The target is a YpoC-like domain-containing protein from Bacillaceae.

Target sequence: MSRFHTDLFQAWKKKSPEIGLLFREKKYQQAVSPMQSNLKQFKQALALLNGTDESVLDVNTLKHKPINVVERMLYIEENLSQYHAFIQLQALYEELEKLYAKVAILEAYQE

Starting minibinder sequence: DDFTEEEREAIIKILKRWAEELLEEARRRGLEEEAKELVEKLYRALRSGDFVEFYITLQYFRSWLRRNQ

The predicted pose of the binder on its target:
């Protein structure tokens, strides 16, 4: 299990308030780029958790994933300038971090 | 959620031992005051029984110690 997880989630936690400020100030178009890049980073982290690569990712076959993640990611991708998509992205990152921790604990306990 | 009661207790004991080691290391480096917020988060996670959150906080604590060498 890679130890990369803290750096990735710390980067998200640093960026998330900046995106939130853009939405609070109604700078919706300025949010599109950081929303898109952080969704890409989420997909990369999801693939990494499952021992695969984003380029060949079949999300429906993944063992470790947030509930309804395919639909939620599609919603975000289609609505990058929407506040509800930002809330959804925050929820996905929180859920993914907990999944990373769960997997690490399970692997450590069973070894 | 995926753990039996016995597994949960064993995991919590292991995590508490790791927390004690990190706290002692912080003390040895004279970083106790700087670590105060992380320690408070550890206690909250422990009181709530959320050992996944406790583990996440431990990972951040260890990462923080590495950056403050």
């Amino acid at each position: 299990m890679s130890r990369f997880h803290t750096d990735l989630f710390q980067a998200w936690k640093k960026k998330s308030p900046e995106i939130g400020l853009l939405f609070r100030e109604k700078k919706y178009q300025q949010a599109v780029s950081p929303m898109q890049s952080n969704l890409k980073q989420f997909k990369q982290a999801l693939a990494l958790l499952n021992g695969t690569d984003e380029s060949v990712l079949d999300v429906n076959t993944l063992k470790h994933k947030p509930i309804n993640v395919v639909e939620r990611m599609l919603y975000i991708e289609e609505n990058l300038s929407q506040y509800h998509a930002f809330i959804q992205l925050q929820a996905l990152y929180e859920e993914l971090e907990k999944l990373y921790a769960k997997v690490a604990i399970l692997e450590a306990y069973q070894e | 959620d995926d753990f039996t009661e016995e597994e949960r207790e064993a995991i919590i004991k292991i995590l508490k031992r790791w927390a004690e080691e990190l706290l002692e290391e912080a003390r040895r480096r004279g970083l106790e005051e700087e670590a105060k917020e992380l320690v408070e988060k550890l206690y909250r996670a422990l009181r709530s029984g959320d050992f996944v959150e406790f583990y996440i906080t431990l990972q951040y604590f260890r990462s923080w110690l590495r950056r403050n060498q």

Nobody has measured binding here; every structure and outcome comes from a prediction model.

## Design 1: positions 3, 52 and 55

We begin with three swaps in the binder, Phe3Ile, Val52Asp and Tyr55Gln, which together are predicted to be harmful. Originally, Phe3, in the opening loop, rests against the target's Leu106. On helix 3, Val52 meets target Lys98, and Tyr55 covers target Ala101, Ala104 and Ile105. Now the model cannot place the binder reliably. Losing nonpolar surface is a plausible cause, though we cannot single out one swap. The starting sequence remains our parent, the best design so far.

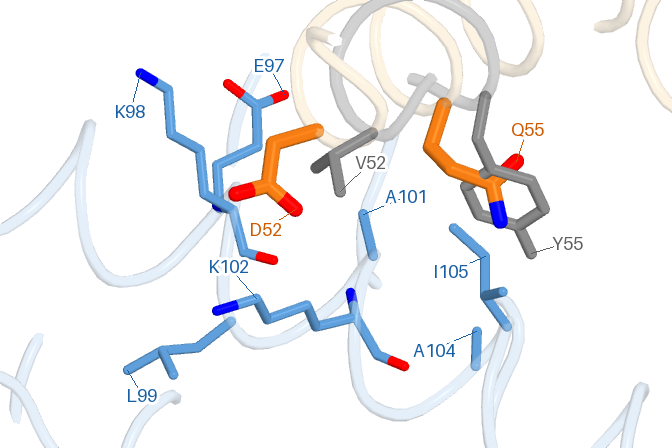
Tyr55Gln and Val52Asp are laid onto the parent's pose near target Lys98, Ala101 and Ile105, with old side chains gray, new ones orange and target residues blue. In every panel, a dashed line is a polar contact in that particular model; some don't hold up in repeat predictions, and the text doesn't count them.

## Design 2: position 55

Next comes Tyr55Ala alone, and the prediction is that it is harmful. Again, no dependable pose emerges. The target's Ala101 and Ala104 have tiny side chains, leaving room for a ring that a methyl group probably cannot fill. We keep the parent.

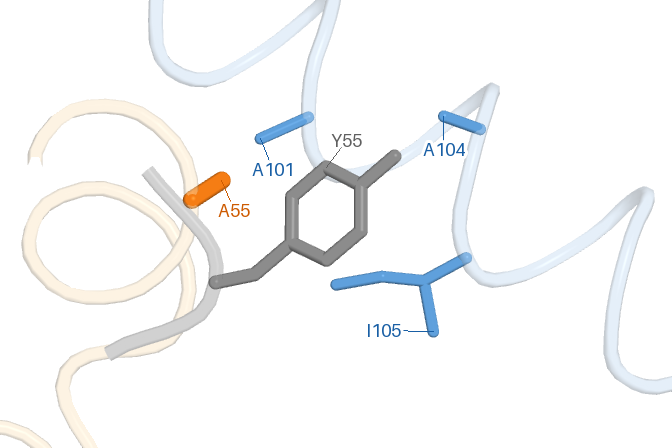
Tyr55Ala is overlaid on the parent's pose beside target Ala101, Ala104 and Ile105.

## Design 3: position 60

Tyr60Trp is predicted to be harmless, with no real gain either. On helix 3, the tyrosine touches target Thr6 and Gln10 and hydrogen-bonds to Lys13 and Glu97. Tryptophan lies against Gln10 and Lys13 without those bonds, while the binder's Trp18 picks up target Ala108. The bonds may be worth little, or the new contact may compensate. The parent stays.

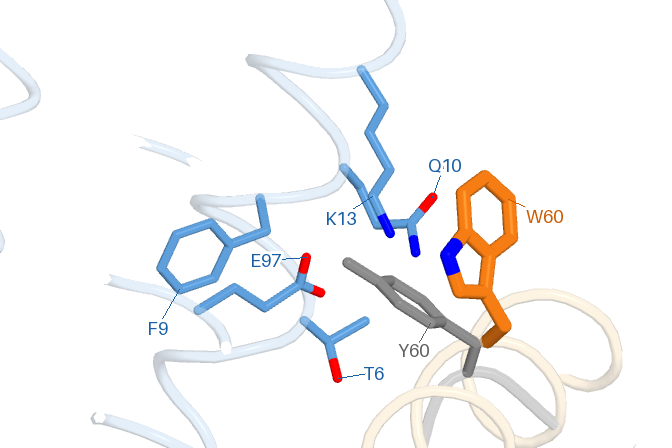
Tyr60Trp is shown with target Thr6, Gln10, Lys13 and Glu97.

## Design 4: positions 3, 55 and 56

Now we combine Phe3Ile, Tyr55Asn and Ile56Leu, a set predicted to be harmful. The binder's placement becomes uncertain, so we have no new contacts to read. The swaps remove rings at positions 3 and 55 and reshape the side chain facing target Glu97, Lys98 and Ala101. Design 2 makes position 55 a suspect, but the others may contribute. None is kept.

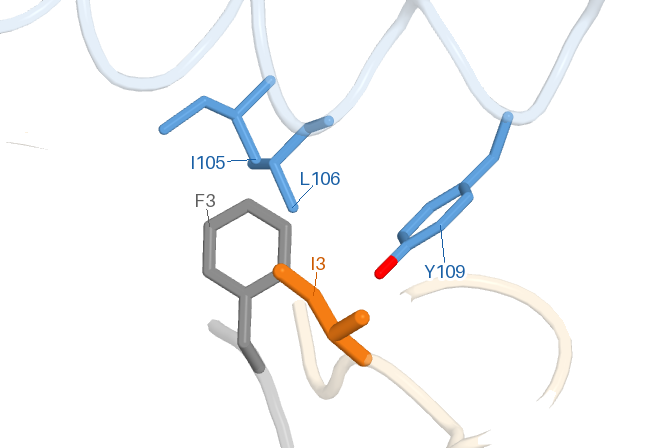
Phe3Ile appears near target Ile105, Leu106 and Tyr109.

## Design 5: position 55

With Tyr55Phe, we get a swap that is predicted to be helpful. The ring still covers target Ala101 and Ala104, and now meets Tyr100 in place of Ile105. The pose shifts: on binder helix 1, Ile14 reaches target Ala108 and Tyr109, and Trp18 reaches Ala108. In exchange, the binder's Phe3, Phe51 and Ile56 let go of target Leu106, Ile105 and Lys98, respectively.

This nonpolar patch seems to favor a ring with no hydroxyl to accommodate. The design becomes our parent.

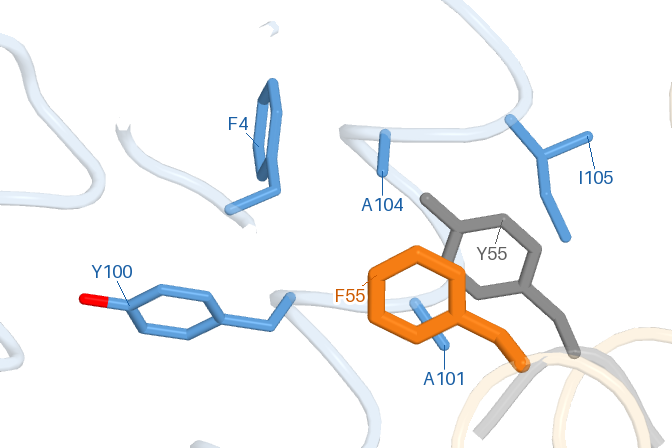
Tyr55Phe is drawn among target Tyr100, Ala101, Ala104 and Ile105.

## Design 6: positions 7, 40 and 61

Glu7Gln, Glu40Ala and Phe61Leu arrive together and are predicted to be helpful. On helix 1, glutamine lies against target Tyr109 just as glutamate did, with a similar shape but no charge. Position 40 on helix 2 and position 61 on helix 3 have no lasting target contact before or after. The contacts do not explain the gain, and all three swaps go forward.

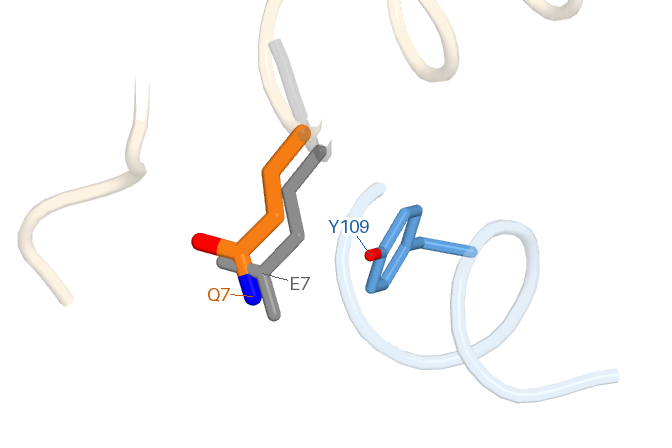
Glu7Gln sits beside target Tyr109.

## Design 7: positions 9 and 59

The predicted effect of Glu9Pro with Gln59Met is helpful. Position 9, early in helix 1, stays clear of the target. On helix 3, Gln59 hydrogen-bonds to the backbone of target Phe4 and touches His5, whereas methionine only grazes Ser2 and Thr6.

The pose shifts, bringing binder Asp2 and Phe3 against target Lys102, with Asp2 forming a salt bridge. Binder Leu15 and Val52 leave target Ile105 and Ala101, and Arg62 loses its hydrogen bond to target His5. The benefit may come from this reseating, but we cannot credit either swap alone. Both join the parent.

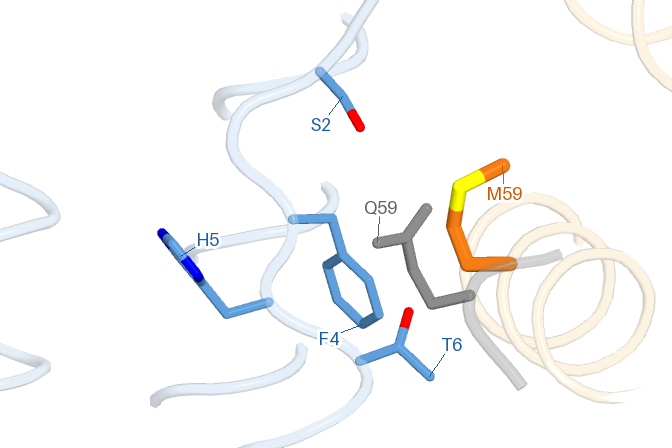
Gln59Met is shown with target Ser2, Phe4, His5 and Thr6.

## Design 8: positions 1 and 56

Pairing Asp1Ala with Ile56Val is predicted to be harmful. Position 1 has no consistent target contact in either form. Ile56 spans target Glu97, Lys98 and Ala101, but valine, one carbon smaller, reaches only Glu97. Binder Leu15 regains target Ile105, yet the thinner packing at 56 may outweigh that. The parent is unchanged.

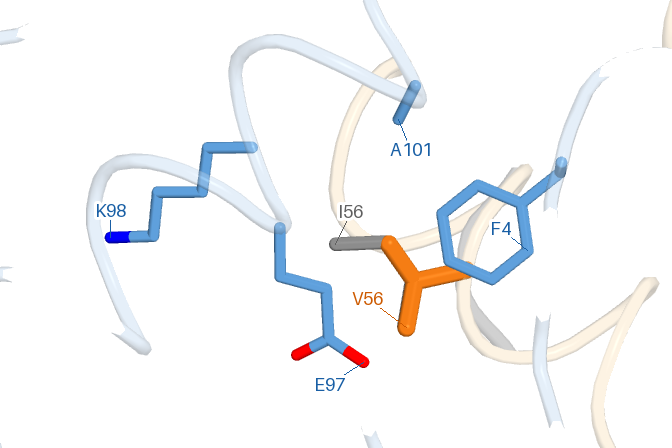
Ile56Val faces target Glu97, Lys98 and Ala101.

## Design 9: positions 7 and 51

Here the swaps are Gln7Ile and Phe51Val, and they are predicted to be very harmful. In the parent, Gln7 rests on target Tyr109, and Phe51, on helix 3, brushes Ile105. Neither replacement holds a contact, and the binder adopts a different pose. These beta-branched residues may lack the reach or suit their helices less well. We discard both.

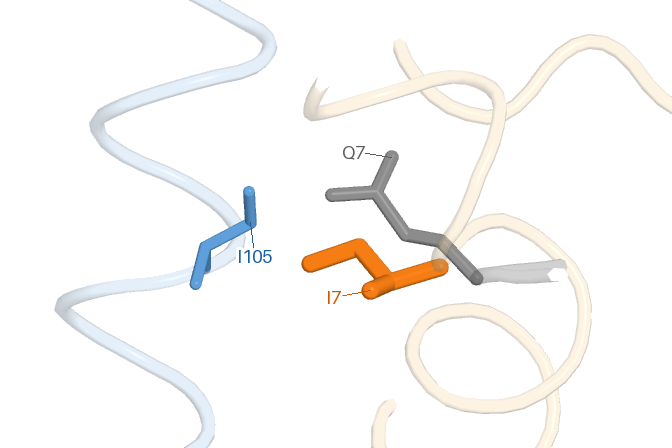
For Gln7Ile, the parent binder is laid onto the new pose, with target Ile105 drawn.

## Design 10: positions 14, 51 and 60

For Ile14Tyr, Phe51Tyr and Tyr60Arg together, the prediction is strongly harmful. No trustworthy pose remains. Tyrosine may crowd the spot where Ile14 fits against target Ala108 and Tyr109. Position 51 gains a hydroxyl near nonpolar target Ile105, and arginine puts a positive charge where Tyr60 bonds to target Lys13 and Glu97. Any of these could be responsible, and the parent stands.

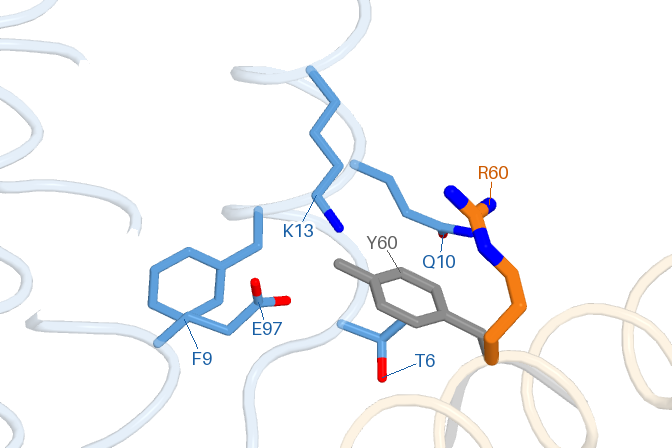
Tyr60Arg is superimposed on the parent's pose near target Gln10, Lys13 and Glu97.

## Design 11: position 7

On its own, Gln7Arg is predicted to be harmful. Glutamine lies against target Tyr109, while arginine hardly reaches it, and the binder sits differently. Arginine can often stack on an aromatic ring, but this spot appears to suit the size of glutamine or glutamate better. Gln7 stays.

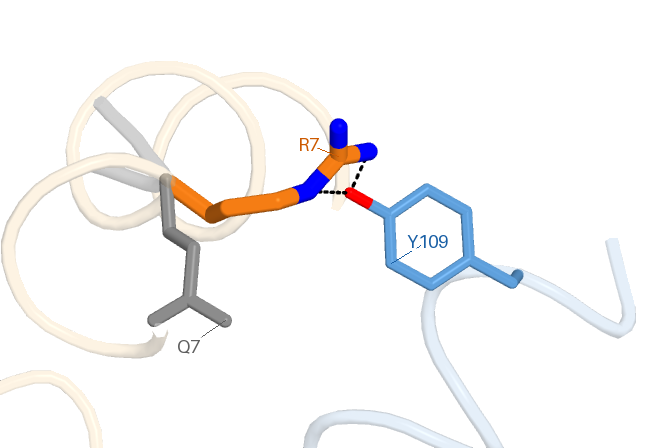
For Gln7Arg, the parent binder is overlaid on the new pose beside target Tyr109.

## Design 12: position 52

Val52Lys follows, and it is predicted to be severely harmful. The valine nestles against target Lys98 and Lys102; with lysine there, the model finds no convincing pose. A positive charge between two others probably repels. Aspartate here also belongs to an unfavorable design, though with other swaps, so simply reversing the charge has no support. We keep the compact, nonpolar valine.

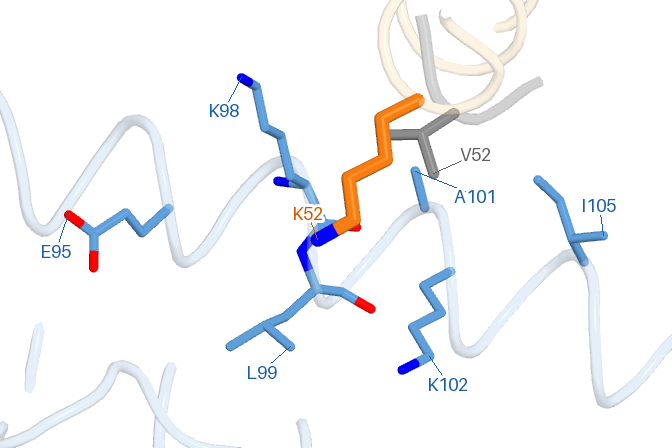
Val52Lys is laid onto the parent's pose near target Lys98, Ala101 and Lys102.

## Design 13: position 60

We turn to Tyr60Glu, which is predicted to be helpful. The hydrogen bonds to target Lys13 and Glu97 disappear, and glutamate only skims Gln10, with no salt bridge to Lys13. Elsewhere, binder Leu15 and Trp18 gain target Ile105, and Val52 gains Ala101. Binder Phe55 and Ile56 release those same target residues, respectively, and Ser63 loses a hydrogen bond to target Gln10.

Perhaps dropping the bulky ring, which tryptophan does not do, lets helix 1 settle closer. This is our new parent.

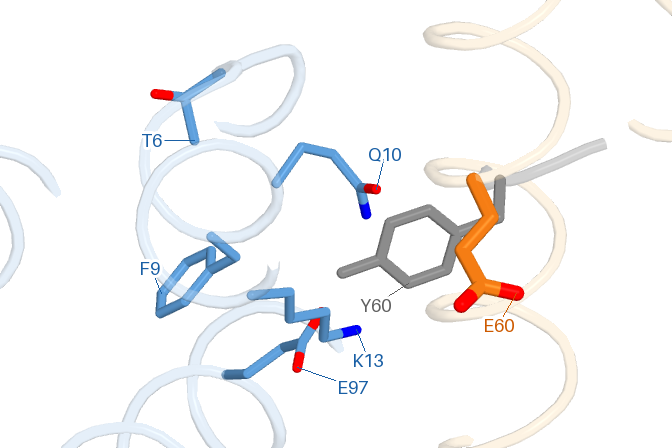
Tyr60Glu is shown near target Gln10, Lys13 and Glu97.

## Design 14: positions 18 and 66

Taken together, Trp18Phe and Arg66Ala are predicted to be harmful. Trp18 stretches across target Met1, Ile105 and Ala108, but the smaller ring keeps only Met1. At the end of helix 3, alanine gives up Arg66's salt bridge to target Asp7. Binder Phe55 and Ile56 gain contacts, while Leu15, Val52 and Met59 lose some. Either swap could explain the setback, and we keep neither.

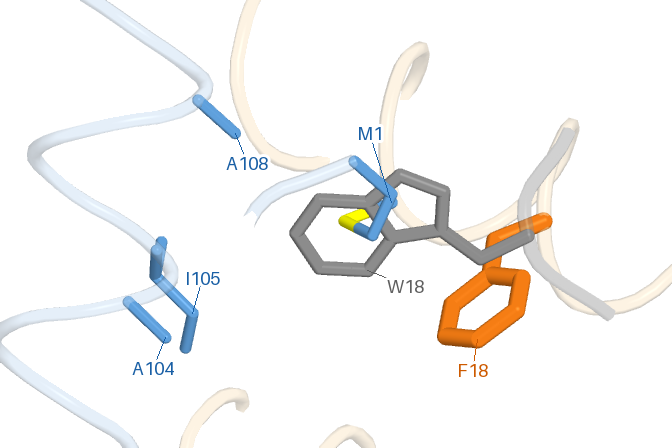
Trp18Phe appears with target Met1, Ala104, Ile105 and Ala108.

## Design 15: positions 51 and 62

The combination of Phe51Met and Arg62Lys comes out as harmful in the prediction. Methionine brushes target Ile105 much as phenylalanine does. In the current parent, Arg62 again lies against target His5 and hydrogen-bonds to it; lysine does neither, hinting that arginine's flat guanidinium group matters beyond its charge. Binder Phe55 and Ile56 gain target Phe4, but Ile14 and Leu15 lose their hold on the target. With the cause unresolved, we retain the parent.

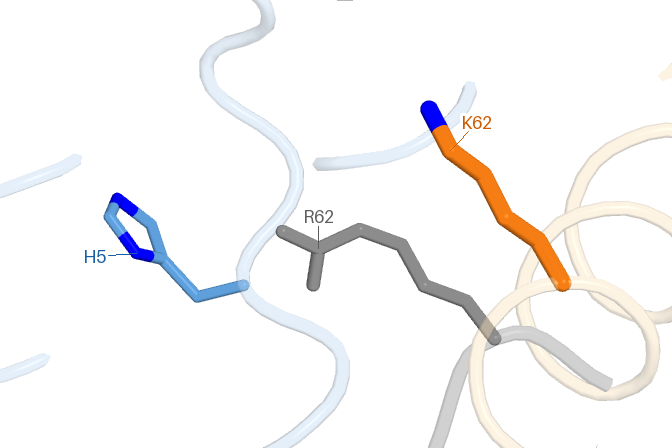
Arg62Lys is drawn beside target His5.

## Design 16: position 63

Ser63Asp, on helix 3, is predicted to be harmful. Serine touches target Gln10, and aspartate keeps that contact and adds a hydrogen bond. However, binder Arg66 loses its salt bridge to target Asp7, while Arg62 and Trp18 lose packing against target His5 and Ile105. Binder Phe55 does regain Ile105. The new negative charge may repel Asp7 or distract the neighboring arginines. Ser63 stays.

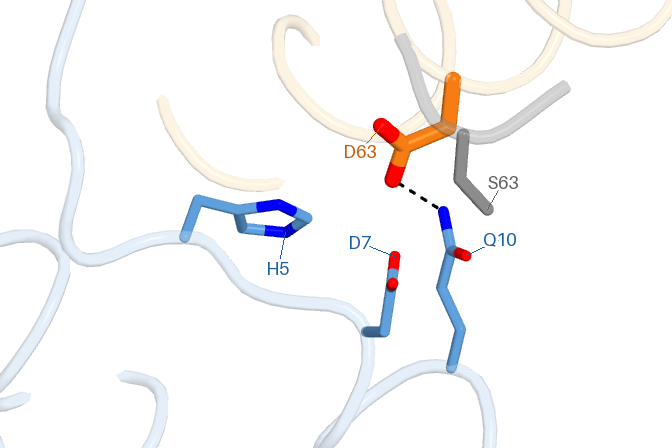
Ser63Asp is shown with target His5, Asp7 and Gln10.

## What the predictions favor

The best overall is design 13, predicted to be far better than the start. It carries Glu7Gln, Glu9Pro, Glu40Ala, Tyr55Phe, Gln59Met, Tyr60Glu and Phe61Leu.

Final sequence: DDFTEEQRPAIIKILKRWAEELLEEARRRGLEEEAKELVAKLYRALRSGDFVEFFITLMELRSWLRRNQ

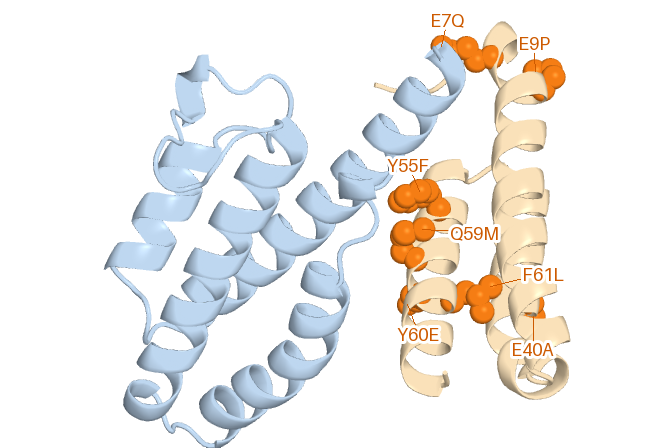
The whole final complex shows the target in pale blue and the binder in pale orange, with side chains that differ from the start as orange spheres.

The predictions favor nonpolar coverage of the target helix running from Glu97 to Tyr109. From binder helix 3, that means phenylalanine at 55 over Ala101 and Ala104, compact valine at 52 by Lys98, and probably isoleucine at 56. From helix 1, Ile11, Ile14, Leu15 and a large ring at 18 cover target Ile105, Ala108 and Tyr109, with a medium-length glutamine at 7 against Tyr109.

At one edge, binder Phe3 adds packing and Asp1 pairs with target Lys102. At the other, the predictions lean toward arginines at 62 and 66 for target His5 and Asp7, although neither is tested alone. Nearby, they prefer serine to aspartate at 63 and glutamate to tyrosine at 60.

They disfavor stripping the ring from 55, placing positive charge at 52 or 7, and buying one hydrogen bond at 63 at the expense of the contacts around it.